# Mutating a minibinder against a putative haloacid dehalogenase-like hydrolase

The target was a putative haloacid dehalogenase-like hydrolase from metagenomes, possibly just one domain of it.

Target sequence: MKFCFDIDGTICSQKPDNQAAYNEAKPFKDVIKEINRLYKDGHTIIFLTARGSTTGIDWKDFTTEQLRKWGVKYHELHFGKPNADVFIDDKARTLEDAIDLSSRNYRIL

The site comprised target residues Ala20 to Asn23 and a mixed loop and helix region containing Arg51, Gly52, Thr55 to Trp59, Asp61, Phe62 and Glu65. The binder was an 80-residue minibinder that faced the target with its second and third helices.

Starting binder: SEADIRMFEELGRQVRELMKYVSPETRAILAEYLSRILFMLDLLRNDPGAGERHRPTIERFRAQAERRIAEARAEVRAAQ

A model of the two together, with the target as the first chain:
């Protein structure tokens, strides 16, 4: 399968929207472990992030290094996700639900 | 280089000062610029030669930051 993940609030901690502190983000090790399992099982792992969408700042070099440092396995990293309070989509799943899509009883992906 | 470091230190000073007077929305934007400035300073201070390896990125971001600072100054002036 092809999975598209957010970054902030999904694979790492996030401060409120009015406080961009990507360098202070803490990785969710259990989520990253499950993403790496999906990668190892042959699934396609894509990231789509809203980083820099409001300001125009290019966070590609920082984000690429951050994902490498956290040991995240993935195929693609995309920017340009609109900054929004709520995303509504017929293919959207919570982290808990996404685990049920590809594994037995895991609560995260 | 030391010149790049001094430039980003000055941009950081200006951003911090403007954050005191702008709207909450503009302050959030400037906070992200400050975070990027601090990341650039950390990079330049800890990696000799980073300034030359990242020259296009540095120049692009400097131009962005200067433009955003000018916009924030205009906002403060319009509110007076």
């Amino acid at each position: 399968m092809k999975f598209c993940f957010d970054i902030d609030g999904t694979i790492c901690s996030q401060k409120p929207d009015n406080q961009a502190a990507y360098n202070e983000a803490k990785p969710f090790k259990d989520v990253i472990k499950e993403i790496n399992r999906l990668y190892k099982d042959g699934h396609t792992i894509i990231f789509l992030t809203a980083r820099g969408s409001t300001t125009g700042i290019d966070w590609k070099d920082f984000t690429t290094e951050q994902l490498r440092k956290w040991g995240v396995k993935y195929h693609e990293l995309h920017f340009g996700k609109p900054n929004a309070d709520v995303f509504i989509d017929d293919k959207a799943r919570t982290l808990e639900d996404a685990i049920d899509l590809s594994s037995r009883n895991y609560r995260i992906l | 280089s030391e010149a790049d470091i001094r430039m980003f230190e000055e941009l950081g000073r200006q951003v911090r000062e403007l954050m005191k007077y702008v709207s909450p929305e503009t302050r959030a934007i400037l906070a992200e610029y400050l975070s990027r400035i601090l990341f650039m300073l950390d990079l330049l201070r800890n990696d000799p030669g980073a300034g030359e390896r990242h020259r296009p990125t540095i120049e692009r971001f400097r131009a962005q930051a200067e433009r955003r600072i000018a916009e924030a100054r205009a906002e403060v002036r319009a509110a007076q």

All structures and outcomes here were computed from a structural model and remain unverified by measurement. Each mutant was made from, and compared with, the best design so far, called the reference.

Mutant 1. Under A31E and R68P, predicted binding was far worse. Binder Ala31 had only grazed target Asn18 and Ala20, and binder Arg68 had no lasting contact. The mutant could not be placed reliably on the target. Proline may have disrupted helix 3, but the two mutations were not separated.

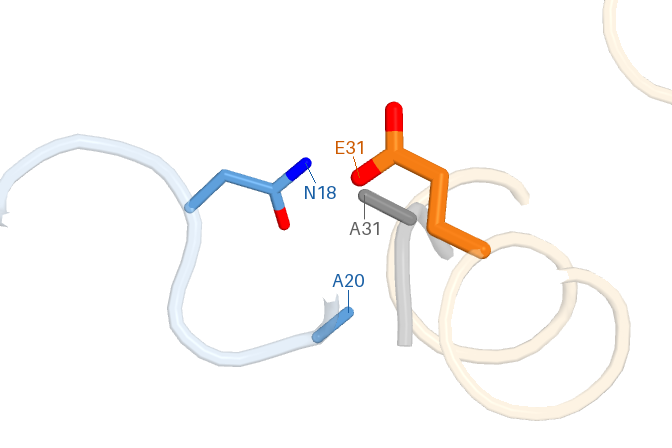
A31E beside target Asn18 and Ala20, with the old side chain in gray, the new one in orange and target residues in blue. Only one of the repeated predictions is pictured each time, with dashes for its possible hydrogen bonds; the text counts only contacts that most of the models share.

Mutant 2. The R36Y variant was predicted to bind more strongly, and it became the reference. On helix 2, tyrosine kept the arginine's packing against target Ile57 and Trp59 but gave up a salt bridge to target Asp61. An aromatic ring plausibly suited this hydrophobic patch better than a flexible, charged chain. Binder Ser35 and Arg68 also gained hydrogen bonds to the target backbone.

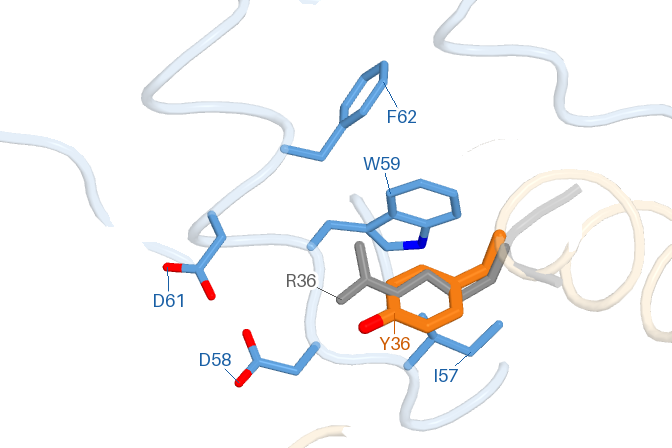
R36Y with target Ile57, Asp58, Trp59, Asp61 and Phe62.

Mutant 3. In complex with the target, the Y33M and R68L variant was predicted to bind less favorably than the reference. Binder Met33 still touched target Ile57 but lost the tyrosine's packing and backbone hydrogen bond at target Thr55. Binder Leu68 rested against Thr55, unable to make the arginine's hydrogen bonds to the backbone of target Thr54 and Thr55.

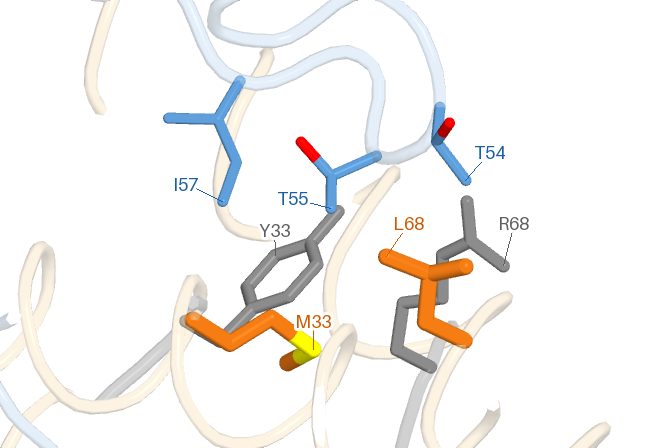
Y33M and R68L with target Thr54, Thr55 and Ile57.

Mutant 4. Swapping in E32D and P48A left a weaker predicted binder. Binder Glu32 had packed against target Ala20, Thr55, Ile57 and Trp59, hydrogen-bonding to Thr55 and Trp59. Aspartate kept only the Thr55 packing and formed a salt bridge with target Lys15. Binder loop position 48 made no stable contact either way, so the acid's shorter reach was the likelier cause.

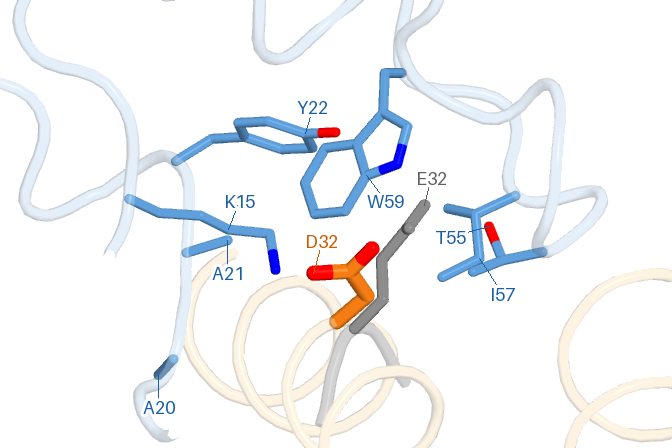
E32D with target Lys15, Ala20 to Tyr22, Thr55, Ile57 and Trp59.

Mutant 5. Under Y33M alone, computed binding was worse. Methionine again retained target Ile57 and lost target Thr55, suggesting that the tyrosine's ring and hydroxyl were useful in this pose. This mutation could therefore have explained mutant 3 without R68L.

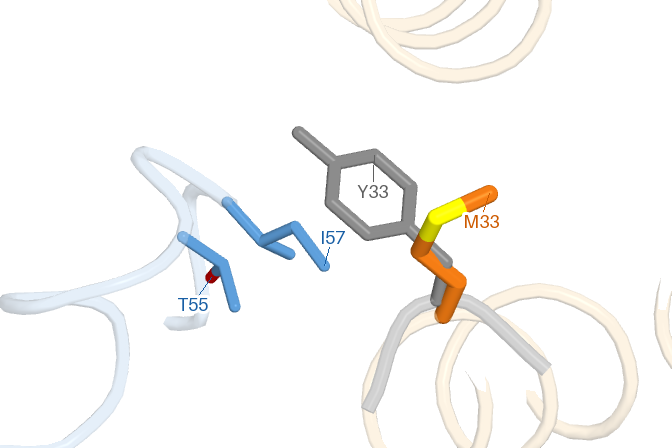
Y33M with target Thr55 and Ile57.

Mutant 6. The F39S and H54F variant was expected to bind more strongly, and both mutations entered the reference. Binder Phe39 had touched only target Phe62, whereas serine nestled against Asn23, Trp59 and Phe62, perhaps because a small side chain let helix 2 approach more closely. Binder Phe54 kept the histidine's packing on target Asp61 without its hydrogen bond, and binder Thr57 gained one to that aspartate. Binder Tyr33 lost its hold on target Thr55. Neither mutation could be credited alone.

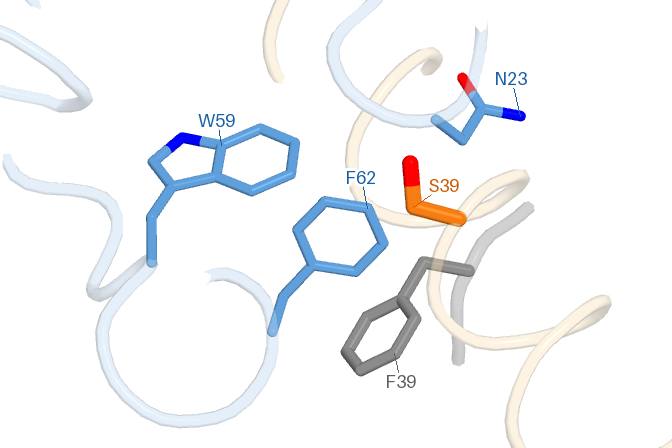
F39S with target Asn23, Trp59 and Phe62.

Mutant 7. The S35N and A79S variant was computed to bind more favorably than the reference and replaced it. Binder Ser35 had contacted target Asn18 and Ala20. Asparagine instead packed against target Ala21, Tyr22 and Trp59 and hydrogen-bonded to the Tyr22 backbone. Binder Ser39 gained hydrogen bonds to the backbone of target Tyr22 and Asn23, and binder Glu32 to that of target Gly52. Binder position 79 stayed clear of the target, making S35N the more plausible contributor.

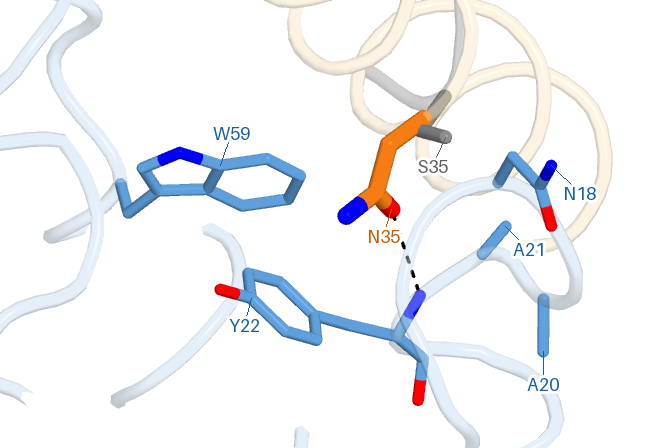
S35N with target Asn18, Ala20, Ala21, Tyr22 and Trp59.

Mutant 8. Swapping in Y33W and F54N gave a far weaker predicted binder. Binder Trp33 still packed on target Ile57, and binder Asn54 stayed against target Asp61 while adding a hydrogen bond to target Glu65. The losses lay elsewhere, including binder Asn35 against target Tyr22 and binder Phe61 against Ile57. The bulkier tryptophan may have displaced its neighbors, though neither mutation was tested alone.

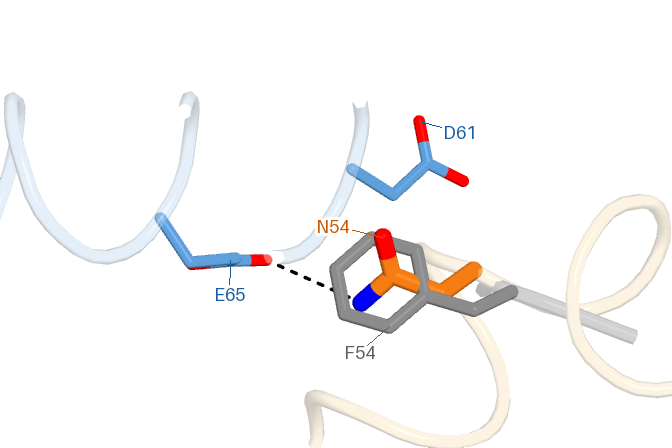
F54N with target Asp61 and Glu65.

Mutant 9. Under the reversions N35S and S39F, modelled binding was far worse. Binder Ser35 was left with a hydrogen bond to target Asn23, and binder Phe39 touched only target Phe62. Both positions lost their bonds to the target backbone, supporting the joint value of Asn35 and Ser39.

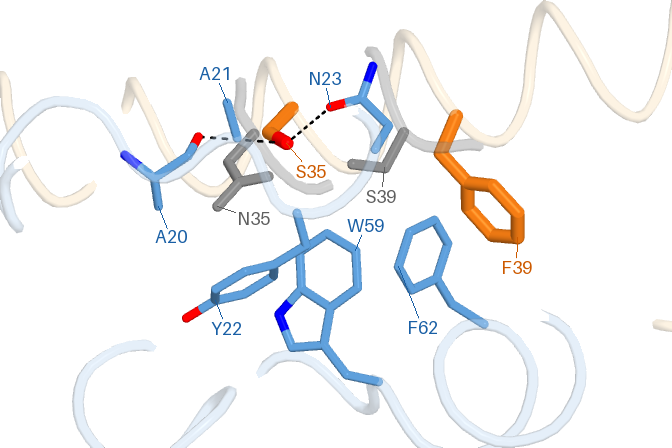
N35S and S39F with target Ala20 to Asn23, Trp59 and Phe62.

Mutant 10. The Q64L variant was expected to bind about as strongly as the reference, which was retained. On helix 3, leucine preserved the glutamine's packing on target Ile57 but not its hydrogen bond to the target Thr55 backbone. That bond was apparently dispensable, or was offset by leucine's greater hydrophobicity.

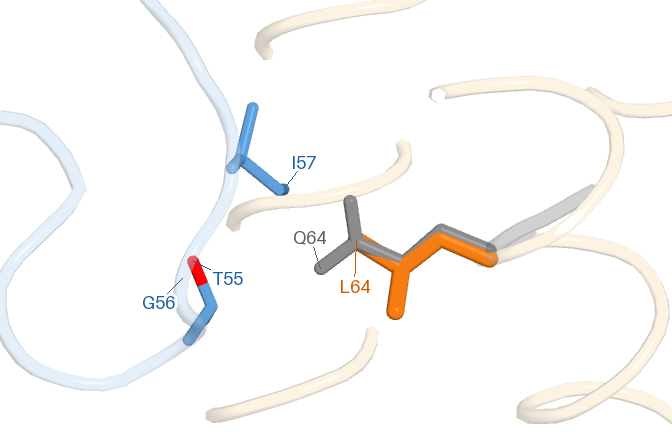
Q64L with target Thr55, Gly56 and Ile57.

Mutant 11. In the computed complex, the S39Y and F54A variant bound about as favorably as the reference and was not kept. Binder Tyr39 touched only target Phe62, and binder Ala54 no longer reached target Asp61. The pose shifted: binder Asn35 left target Ala21 and Tyr22, while binder Glu32 gained packing on target Ala20 and Trp59 and binder Tyr33 regained its bond to target Thr55. These gains may have compensated, making room for a large residue at 39.

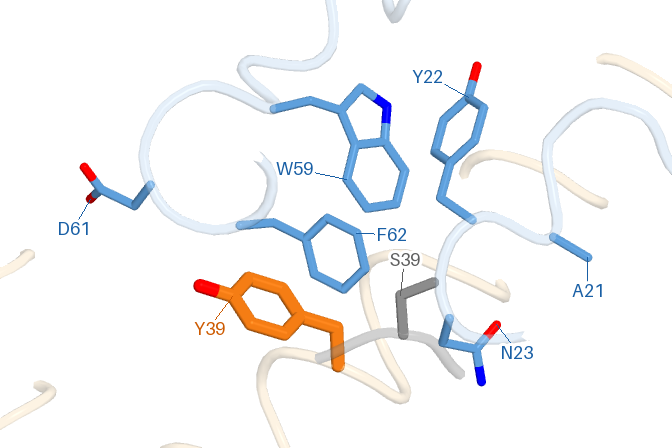
S39Y with target Ala21, Tyr22, Asn23, Trp59, Asp61 and Phe62.

Mutant 12. Swapping in S39Q made the binder far weaker in the prediction. Glutamine still contacted target Asn23, Trp59 and Phe62, but hydrogen-bonded to the backbone of target Ala20 rather than Tyr22 and Asn23. Binder Asn35 lost target Tyr22, and binder Glu32 lost target Gly52. The longer side chain seemed to disturb the surrounding network despite being polar.

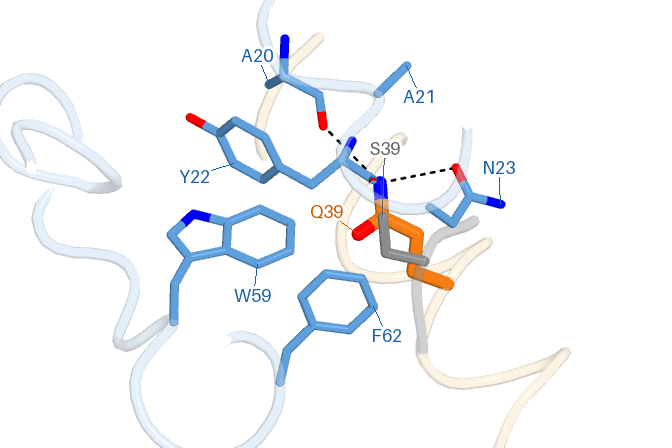
S39Q with target Ala20 to Asn23, Trp59 and Phe62.

Mutant 13. Under D42Y, predicted binding was essentially unaffected, and the reference stood. Like the aspartate, binder Tyr42 packed on target Asn23, and it added a hydrogen bond to target Lys69. Such a bond, probably exposed to water, may have been worth little.

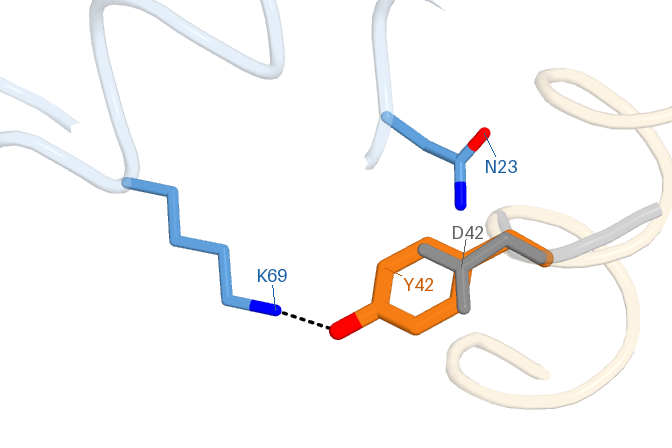
D42Y with target Asn23 and Lys69.

Mutant 14. The R60V and Q64Y variant was predicted to bind less strongly. Binder Val60 lost the arginine's salt bridge to target Asp58. Binder Tyr64 merely brushed target Gly56, giving up both Thr55 and the Ile57 packing that leucine had preserved. Either loss could have been responsible.

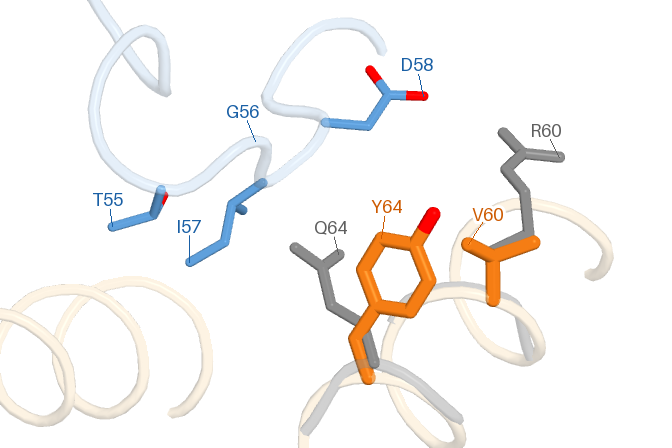
R60V and Q64Y with target Thr55, Gly56, Ile57 and Asp58.

Mutant 15. In the modelled complex, the I29L variant bound about as favorably as the reference and was set aside. Binder Ile29 had only skimmed target Thr55, and leucine lightly touched Thr54 and Thr55, as expected of a conservative change at the rim.

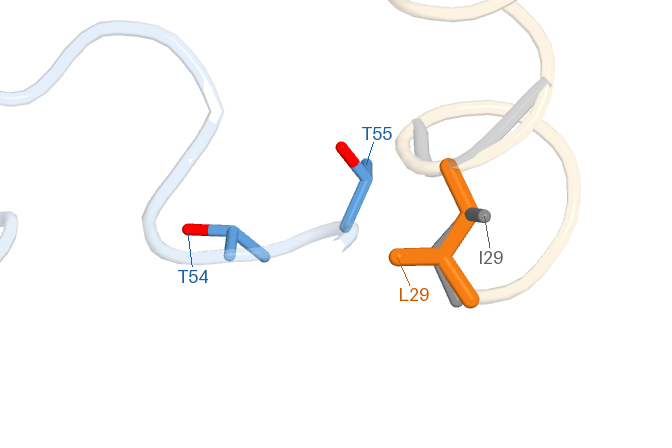
I29L with target Thr54 and Thr55.

Mutant 16. Swapping in Y36M left a far weaker computed binder. Methionine touched the same target residues, Ile57 and Trp59, so its own contacts did not explain the drop. Binder Met40 and Leu43 lost their packing on target Phe62 and Glu65, respectively. With both arginine and methionine faring worse than tyrosine, a rigid ring may have helped seat helix 2.

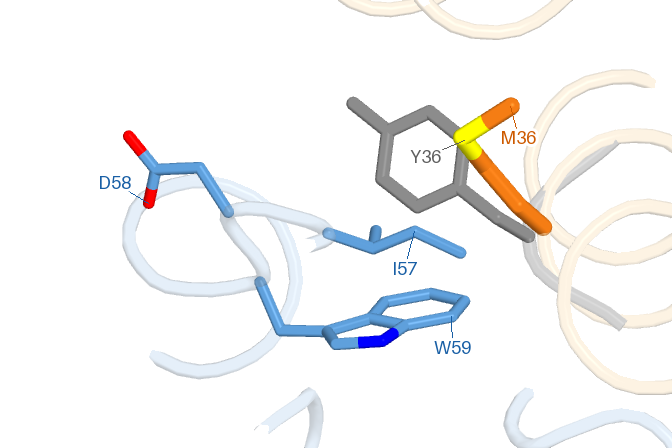
Y36M with target Ile57, Asp58 and Trp59.

Mutant 17. Under E32K and N35Q, predicted binding was far worse. Neither new binder residue held a lasting contact, so the hydrogen bonds to target Gly52, Thr55, Trp59 and Tyr22 disappeared, and binder Ser39 lost contacts with target Asn23. Lysine could not replace glutamate as a hydrogen-bond acceptor, and glutamine may have been too long, but their effects were not separated.

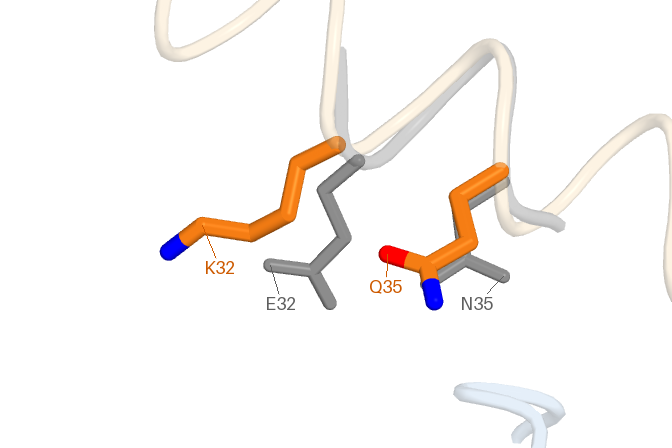
E32K and N35Q, with the old binder laid onto the new pose and no target residue close enough to be drawn.

The best design was mutant 7, carrying S35N, R36Y, F39S, H54F and A79S. It was predicted to bind far better than the starting binder, with a confidently modelled interface.

Final binder: SEADIRMFEELGRQVRELMKYVSPETRAILAEYLNYILSMLDLLRNDPGAGERFRPTIERFRAQAERRIAEARAEVRASQ

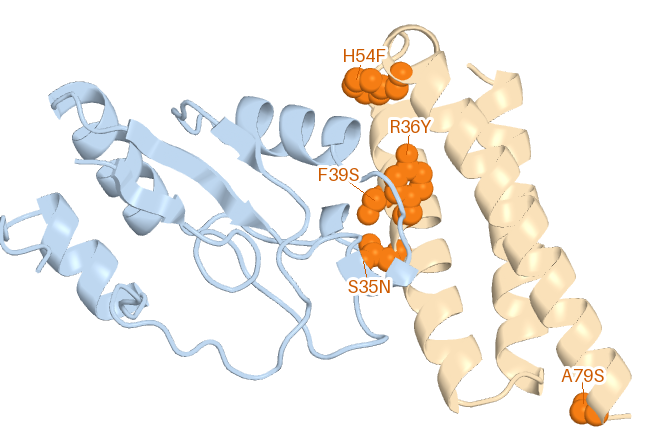
The final complex, with the target in pale blue, the binder in pale orange and side chains that differ from the start as orange spheres.

The predictions favored an interface carried mainly by binder helix 2. They favored tyrosine at 36 against target Ile57 and Trp59, tyrosine at 33 beside Ile57, and glutamate at 32, long enough to hydrogen-bond to target Gly52, Thr55 and Trp59. The compact polar pair Asn35 and Ser39 suited the backbone of target Tyr22 and Asn23. On helix 3, they supported keeping Arg60 opposite target Asp58 and glutamine or leucine at 64 against target Ile57, although Arg60 was never changed alone. Binder positions 29 and 42 tolerated the substitutions tried.

The predictions disfavored methionine at 33 or 36 and glutamine at 39, while tyrosine at 39 broke even only alongside F54A and in a shifted pose. On the less certain evidence of paired mutations, they also argued against a shorter or positive side chain at 32, tryptophan at 33, glutamine at 35 and proline within helix 3.